The target is a bacterial AlpA family phage regulatory protein.

Target sequence: MSDSTVILRVGDMVKKLKIARSTLYDWLNRDSPRYNAGFPRPFRLSGKSIGWDESEVNDWLIQRKKTDVKITHPVFV

Starting nanobody, numbered sequentially along the chain like the target: QVQLQESGGGLVQAGGSLRLSCAVSGSTFGILSLDWYRQAPGKQRELVASLWFFGPTEYADSVKGRFTITRDNAKNTVYLQMNSLKPEDTAVYYCHAADIDATDDNPDNHYWGQGTQVTVSS

Modelled complex:
Amino acid sequence: MSDSTVILRVGDMVKKLKIARSTLYDWLNRDSPRYNAGFPRPFRLSGKSIGWDESEVNDWLIQRKKTDVKITHPVFV
Amino acid sequence: QVQLQESGGGLVQAGGSLRLSCAVSGSTFGILSLDWYRQAPGKQRELVASLWFFGPTEYADSVKGRFTITRDNAKNTVYLQMNSLKPEDTAVYYCHAADIDATDDNPDNHYWGQGTQVTVSS
């Protein structure tokens, strides 16, 4: 049995989220008008290589589903 | 494509200061960091300073407190202010940009300037 952590690279993120590469770049760039402060932050693998922990991306996706008022039952206080 | 052109190198006495400039032109779309590297004669190229778009600015231990990397977005220029220069700072200094797809093993996502010589005499 292996203990595996799934690391998503830029290409994997594009495939998983079904977004344009340009959207991914804009969500990360603090200078972009489309900057998404809630989007999971990448971490460095080595040197200039980056990746995401898939579990953090999945958690973010779950949170977005909960806030979609069209198709979900939002959590009320 | 991003293009990088360094300037500001030269000869300076130990204890002196220089400011290097890197003119950034072309598209910066997808650029993850803007950086300065240096390579002394007979040595491996080493990172000096990194300006990450989504993280803290970083410096090599050998230059902390003496060198400062900054960016002027209006001029599309990155600077390296080098103070308290030492003879061991003598090197060719390279401006560098990393694409968000950059990896250590793939040169296609790394962009380099031509380099500018800095010489620090005693």

All structures and outcomes here are predictions from a model, and none has been checked by experiment.

In the D104N variant, recognition of the target is predicted to be intact. The binder's D104, in CDR3, hydrogen-bonds to target S46 and the backbone of K48, and its own backbone bonds to S49. Asparagine keeps the S46 and K48 bonds, which suggests that they need a polar group but no negative charge. The starting design remains the template, the best design so far, on which new edits are made.

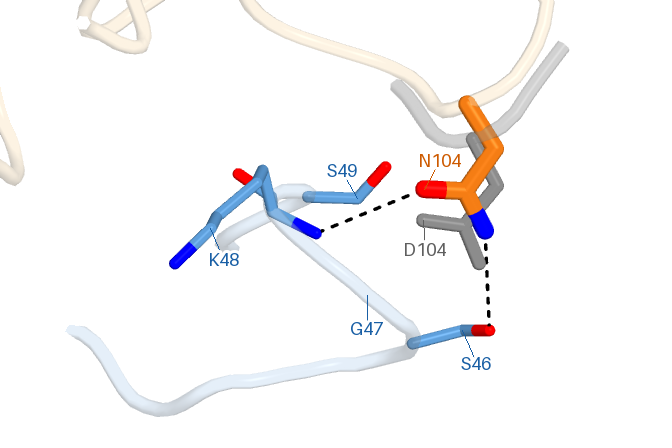
D104N beside target S46, G47, K48 and S49, with the old side chain in gray, the new one in orange and target residues in blue. Here and below, any dashes link polar atoms that lie close in one sampled model; some don't hold up in repeat predictions, and the text doesn't count them.

Upon G30V and L32Y, both in CDR1, the complex is expected to form about as readily. Valine, like glycine, only grazes target Y25. Tyrosine keeps the leucine's contact with target I50 and adds a hydrogen bond to the K48 backbone, without evident benefit. Neither edit is kept.

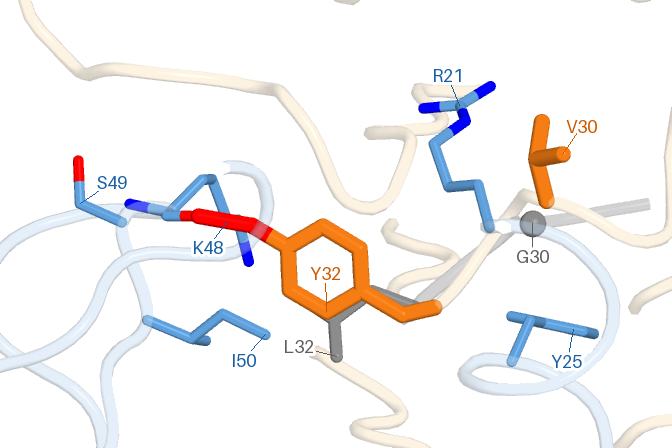
L32Y and G30V with target R21, Y25, K48 and I50.

Once G30M and I100M are in the sequence, predicted affinity is higher. M30 reaches target R21 and Y25, while M100, in CDR3, extends the isoleucine's Y25 contact to V10 and L24. The binder's F29 leaves Y25, and its D104 gains a bond to the target's G47 backbone. Long, flexible, nonpolar side chains plausibly cover this helical surface better, although the credit belongs to the pair. This variant becomes the template.

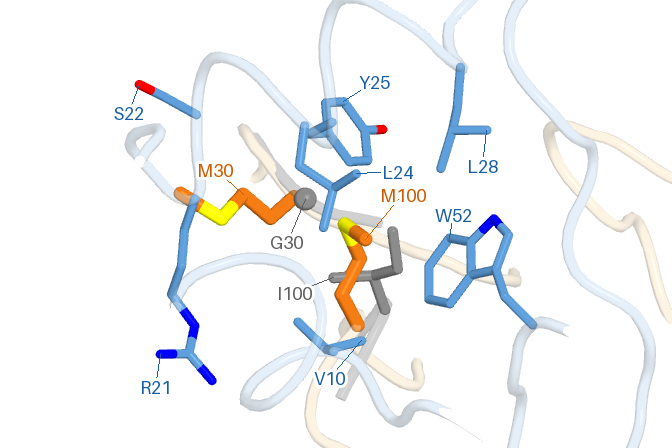
I100M and G30M with target V10, R21, L24 and Y25.

Computed affinity after I31V and F54G stands level with that of the template. Position 31 loses its backbone hydrogen bond to target Y25, and removing the CDR2 ring at 54 gives up contacts with target L28 and R41. The binder's F53 takes over at L28 and its D99 forms a salt bridge with R21, which may offset the losses. The template is unchanged.

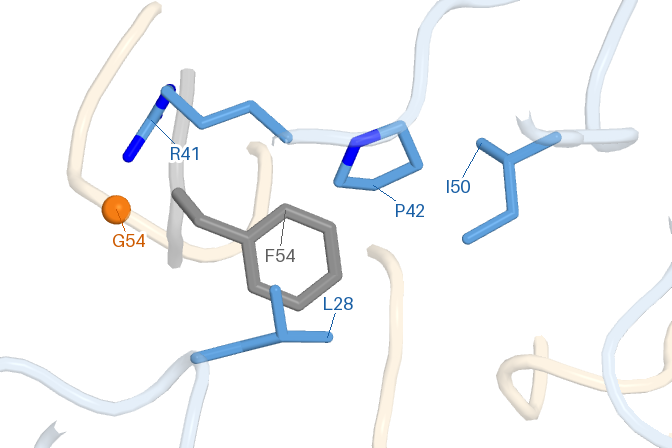
F54G with target L28, R41, P42 and I50.

In the W52Q and A102H variant, the modelled interaction is weakened. The binder's W52 lies against target R44 and K48, whereas A102 only skims R9, K48 and S49. The variant cannot be placed reliably on the target, so its contacts are unknown. Glutamine may be a poor substitute for a broad ring beneath long basic side chains, but histidine could also be responsible. Both are dropped.

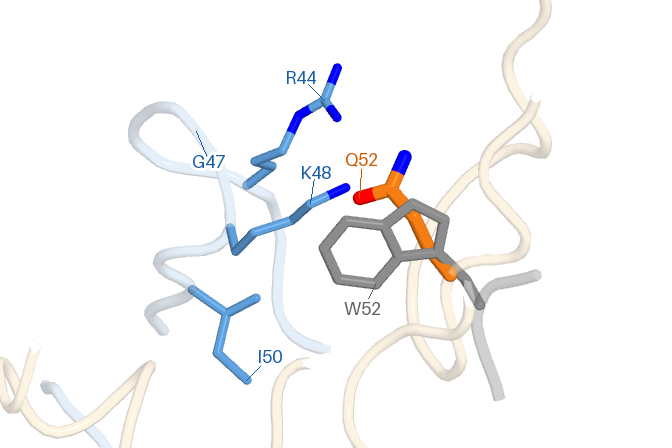
W52Q with target R44, G47, K48 and I50.

With M30R and M100I, predicted recognition is poorer, and again no dependable binding geometry emerges. The edits replace both methionines around target Y25. Isoleucine at 100 sat at the interface in the starting design, so suspicion falls on the arginine, though this pair cannot establish that. The template keeps its methionines.

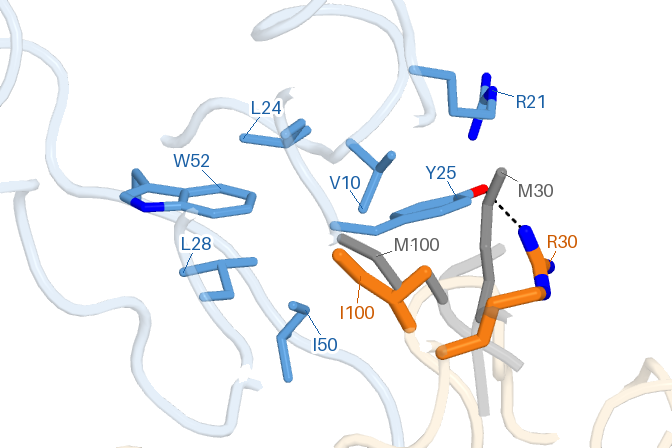
M100I and M30R with target V10, R21, L24 and Y25.

Upon M30G and L32T, the complex is predicted to form as readily as before. Glycine gives up the packing against target R21 and Y25, threonine hardly reaches I50, and the binder's S33 loses its hydrogen bond to K48. The binder's F29 returns to Y25, perhaps compensating. M30 thus appears dispensable in this setting, but the edits offer no gain and are set aside.

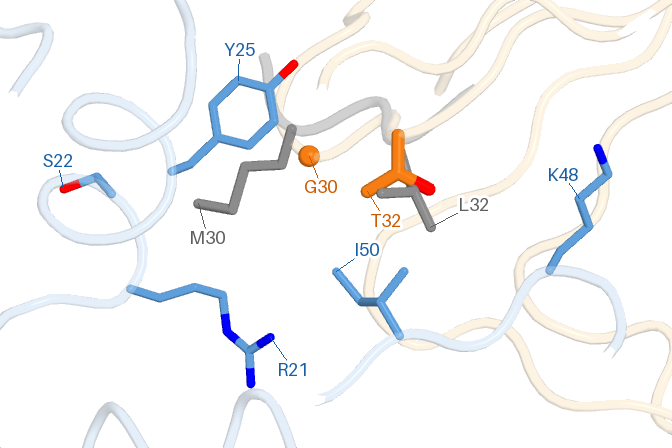
M30G and L32T with target R21, Y25 and I50.

Once I31L and F54Y are introduced, expected affinity is lower. In the template, the backbone of I31 bonds to target Y25, and F54 touches L28 while bonding to R41 through its backbone. The variant has no trustworthy modelled arrangement, so the effects of altered branching at 31 and an added hydroxyl at 54 cannot be separated. Neither is carried forward.

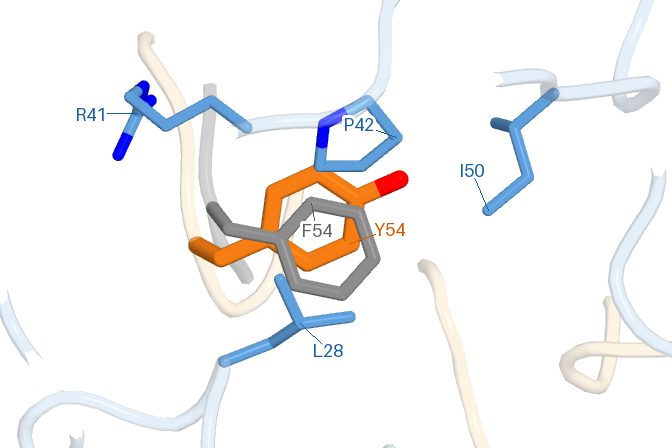
F54Y with target L28, R41, P42 and I50.

Predicted affinity after M30R alone stands below that of the template. The methionine lay against target R21 and Y25; with arginine, the binder finds no convincing position. Glycine and valine have both been tolerated here, so lost packing is an unlikely explanation. Repulsion from the target's R21 fits better, and this edit could account for the earlier decline with M100I. M30 stays.

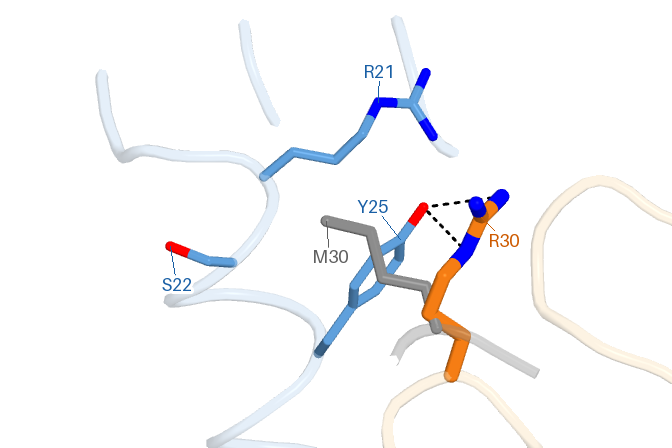
M30R with target R21, S22 and Y25.

In the L32N and G55F variant, the interaction is predicted to be strengthened. N32 retains the contact with target I50 and hydrogen-bonds to the K48 backbone. In CDR2, where glycine made no lasting contact, F55 spreads over target P42, F43, R44 and I50. The binder's A102 backbone also gains bonds to R9 and S49. Burying more of the target's strand surface is a plausible source of the gain, though neither edit is tested alone. This is the new template.

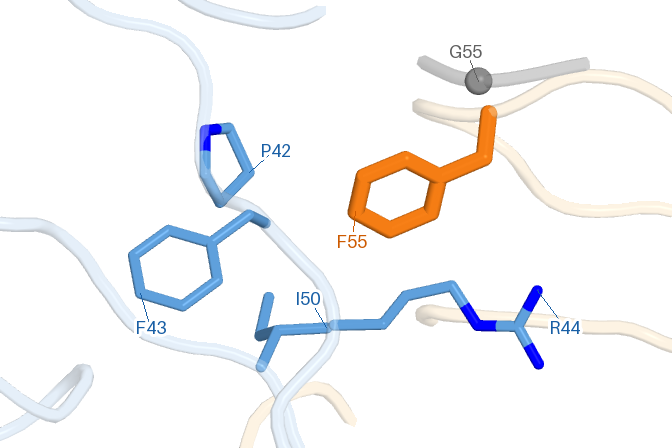
G55F with target P42, F43, R44 and I50.

With F55I and M100I, modelled recognition is intact. I55 holds target P42 and R44 but not F43 or I50. M100, by now touching V10, Y25, I50 and the target's own W52, gives way to an isoleucine that reaches Y25 and I50. The bonds from binder N32 and A102 disappear, while binder T28 and F29 engage Y25, perhaps in compensation. Smaller hydrophobic residues seem acceptable at both positions, but the template stays.

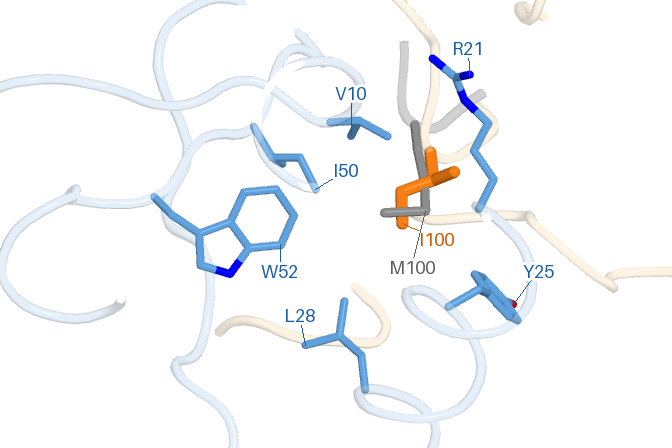
M100I with target V10, Y25, I50 and W52.

Upon T103H, the complex is expected to form just as readily. The CDR3 threonine merely brushes target R9 and S49. Histidine rests against R9 and hydrogen-bonds to it, and the binder's D104 gains a bond to S49. Such polar contacts may do little more than replace bonds to water. The edit is not retained.

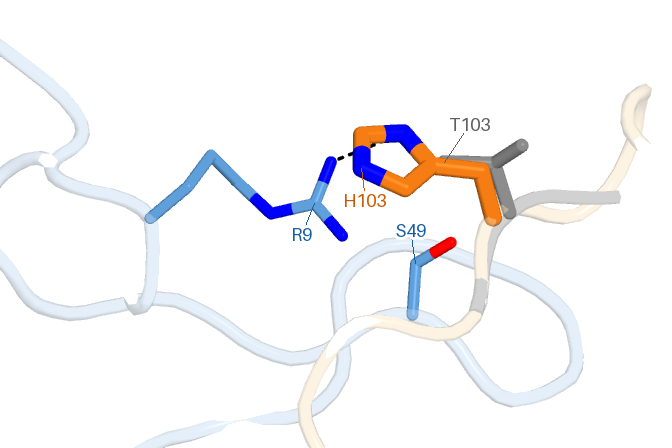
T103H with target R9 and S49.

Once D35W and T103D are in place, computed affinity is lower. The binder's D35 forms a salt bridge with target K48, whereas tryptophan simply leans on G47 and K48. Binder S33 and S50 also lose their hydrogen bonds to that lysine, although Y37 gains one. D103 makes a new salt bridge with target R9. The likeliest reading is that disrupting the polar pocket around K48 costs more than this bridge returns. Both edits are discarded.

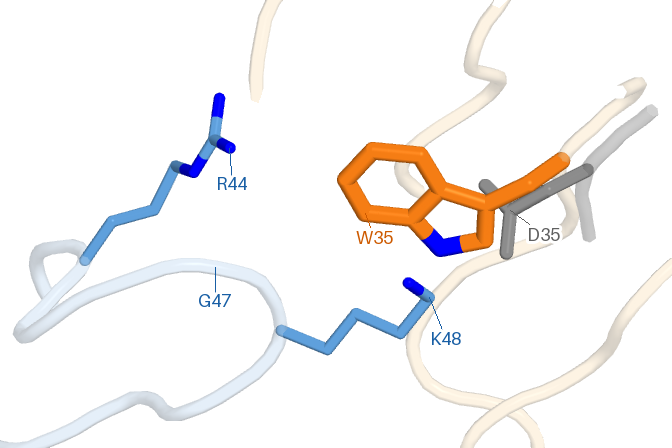
D35W with target R44, G47 and K48.

Predicted affinity after F53R stands above that of the template. The CDR2 phenylalanine makes only glancing contact with target Y25, and arginine is similarly peripheral, near N29 and R41. Elsewhere in the binder, F29 regains Y25, M30 leaves R21, and I31 loses its backbone bond to Y25. These contacts do not explain the improvement. The variant becomes the template.

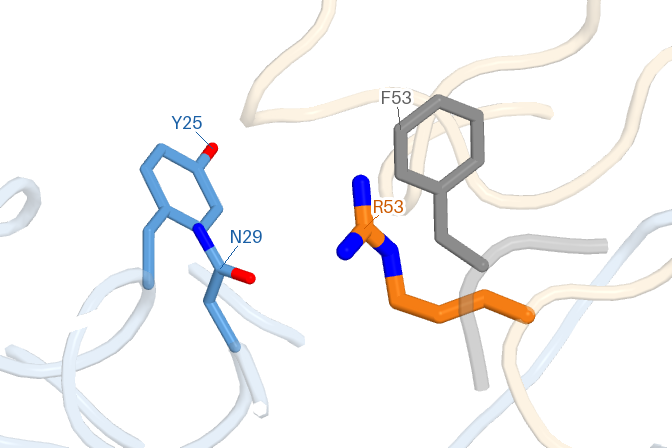
F53R with target Y25 and N29.

In the F29S and A102S variant, the modelled interaction is preserved. S29 largely gives up the ring's contact with target Y25. S102 keeps the backbone bonds to R9 and S49 and adds a bond to the K48 backbone, just as the binder's D104 loses its own. This looks like an exchange of partners, and F29 appears nonessential. The template is unchanged.

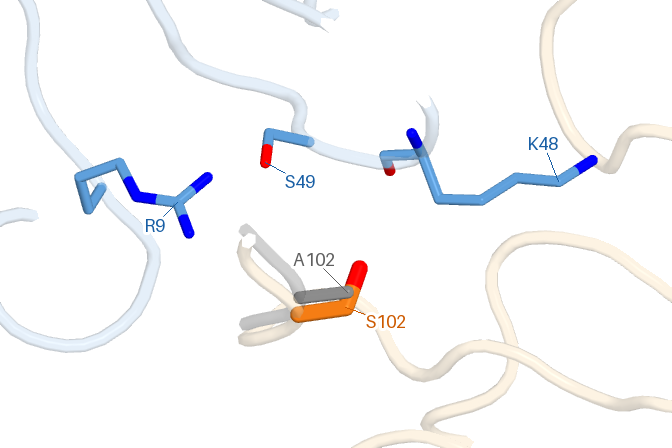
A102S with target R9, K48 and S49.

With F55I and D104L, predicted recognition is far poorer, and no reliable complex is obtained. The edits remove the ring covering target P42 to R44 and the carboxylate that bonds to S46 and the K48 backbone. F55I was tolerated in an earlier pairing, as was asparagine at 104, so leucine's inability to make those hydrogen bonds is the more probable cause. Neither edit is kept.

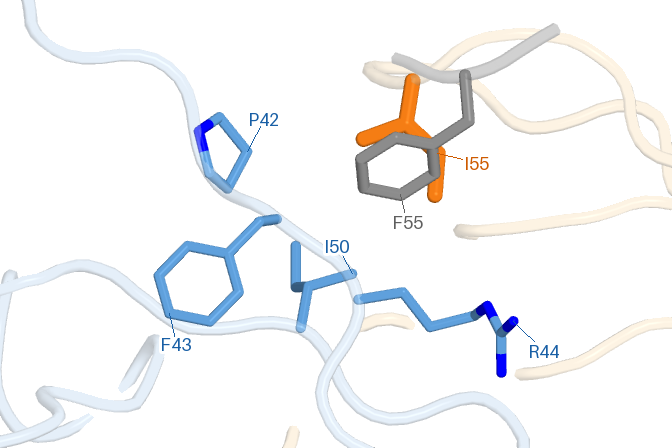
F55I with target P42, F43, R44 and I50.

Upon F54D and M100V, the complex is predicted to form far less readily. F54 now lies on target L28, P42 and I50, and aspartate abandons them for a salt bridge with the target's R30. Valine keeps the methionine's Y25 and I50 contacts but trades L28 for V10, and binder N32 loses its bond to K48. Since glycine was tolerated at 54, a charge beside this nonpolar patch may matter more than the missing ring, though valine may contribute. Both are rejected.

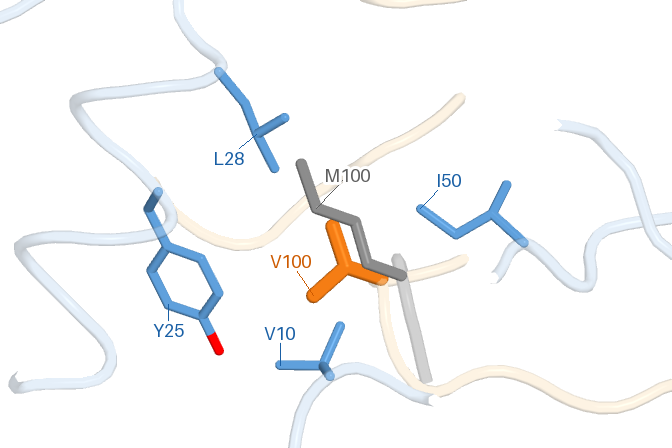
M100V with target V10, Y25, L28 and I50.

Once N32F and R53L are in the sequence, expected affinity is lower. F32 touches target Y25 and I50 but cannot make the asparagine's bond to the K48 backbone. L53 settles against Y25, L28 and N29. In CDR3, meanwhile, M100 loses I50, and D101 and A102 lose their backbone bonds to target R9. The added packing may come at the expense of that loop's fit. The template keeps N32 and R53.

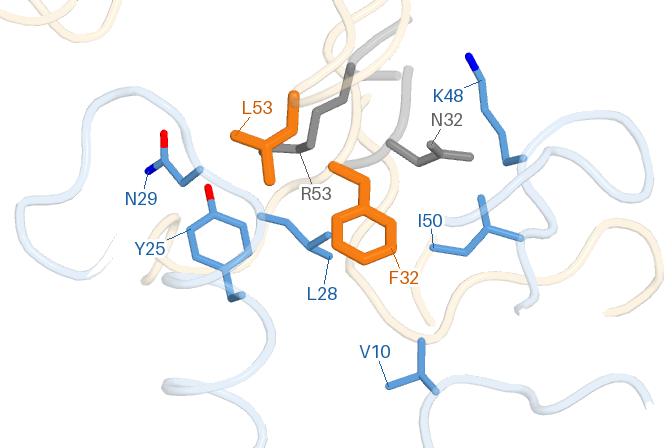
N32F and R53L with target Y25, L28, N29, K48 and I50.

Computed affinity after F54Y alone stands far below that of the template. Tyrosine still touches target L28 and P42, but exchanges I50 for R41. Its hydroxyl may be hard to accommodate in the nonpolar patch, displacing the ring. That would agree with the earlier declines involving tyrosine and aspartate, and with the tolerance of glycine, which adds no polar side chain. F54 stays.

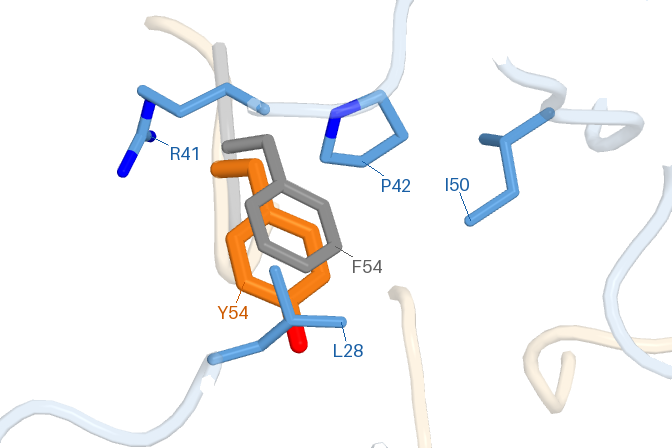
F54Y with target L28, R41, P42 and I50.

The best design overall is the template carrying G30M, L32N, F53R, G55F and I100M. It is predicted to bind far better than the start, with moderate confidence in its modelled interface.

Final sequence: QVQLQESGGGLVQAGGSLRLSCAVSGSTFMINSLDWYRQAPGKQRELVASLWRFFPTEYADSVKGRFTITRDNAKNTVYLQMNSLKPEDTAVYYCHAADMDATDDNPDNHYWGQGTQVTVSS

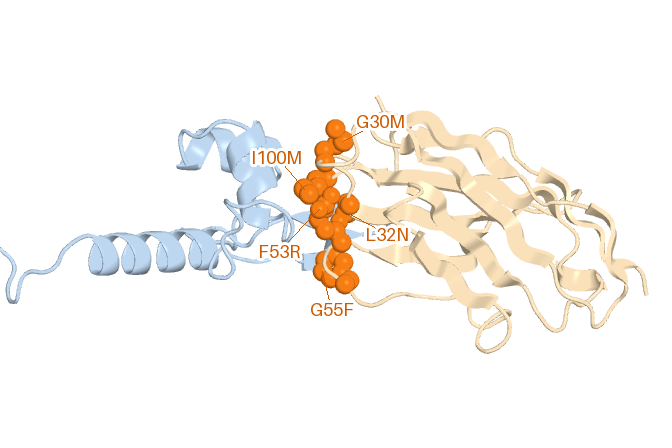
The final complex, with the target in pale blue, the binder in pale orange and side chains that differ from the start as orange spheres.

The predictions favor a binder that surrounds target K48 with polar partners: an aspartate at 35, hydroxyls at 33 and 50, and bonds to the lysine's backbone from N32 and from aspartate or asparagine at 104, which also holds S46. The binder's W52 lies against K48 and R44. Its E58 and D101 pair with target R44 and R21, although neither position was varied, and the CDR3 backbone bonds to R9 and S49.

On the nonpolar surface formed by target Y25, L28, P42 and I50, the predictions favor phenylalanine at binder position 54 and hydrophobic side chains at 55 and 100, with methionine at 30 alongside Y25. Arginine is preferred at 53 for reasons the contacts leave open, while 29 and 103 appear more forgiving.

The clearest things to avoid are arginine at 30 and tyrosine at 54. Paired edits also argue against aspartate at 54, leucine at 104, and replacing D35 or W52. On this target, an extra contact or salt bridge is not enough to raise predicted affinity, especially when it comes at the cost of the K48 pocket or the nonpolar patch.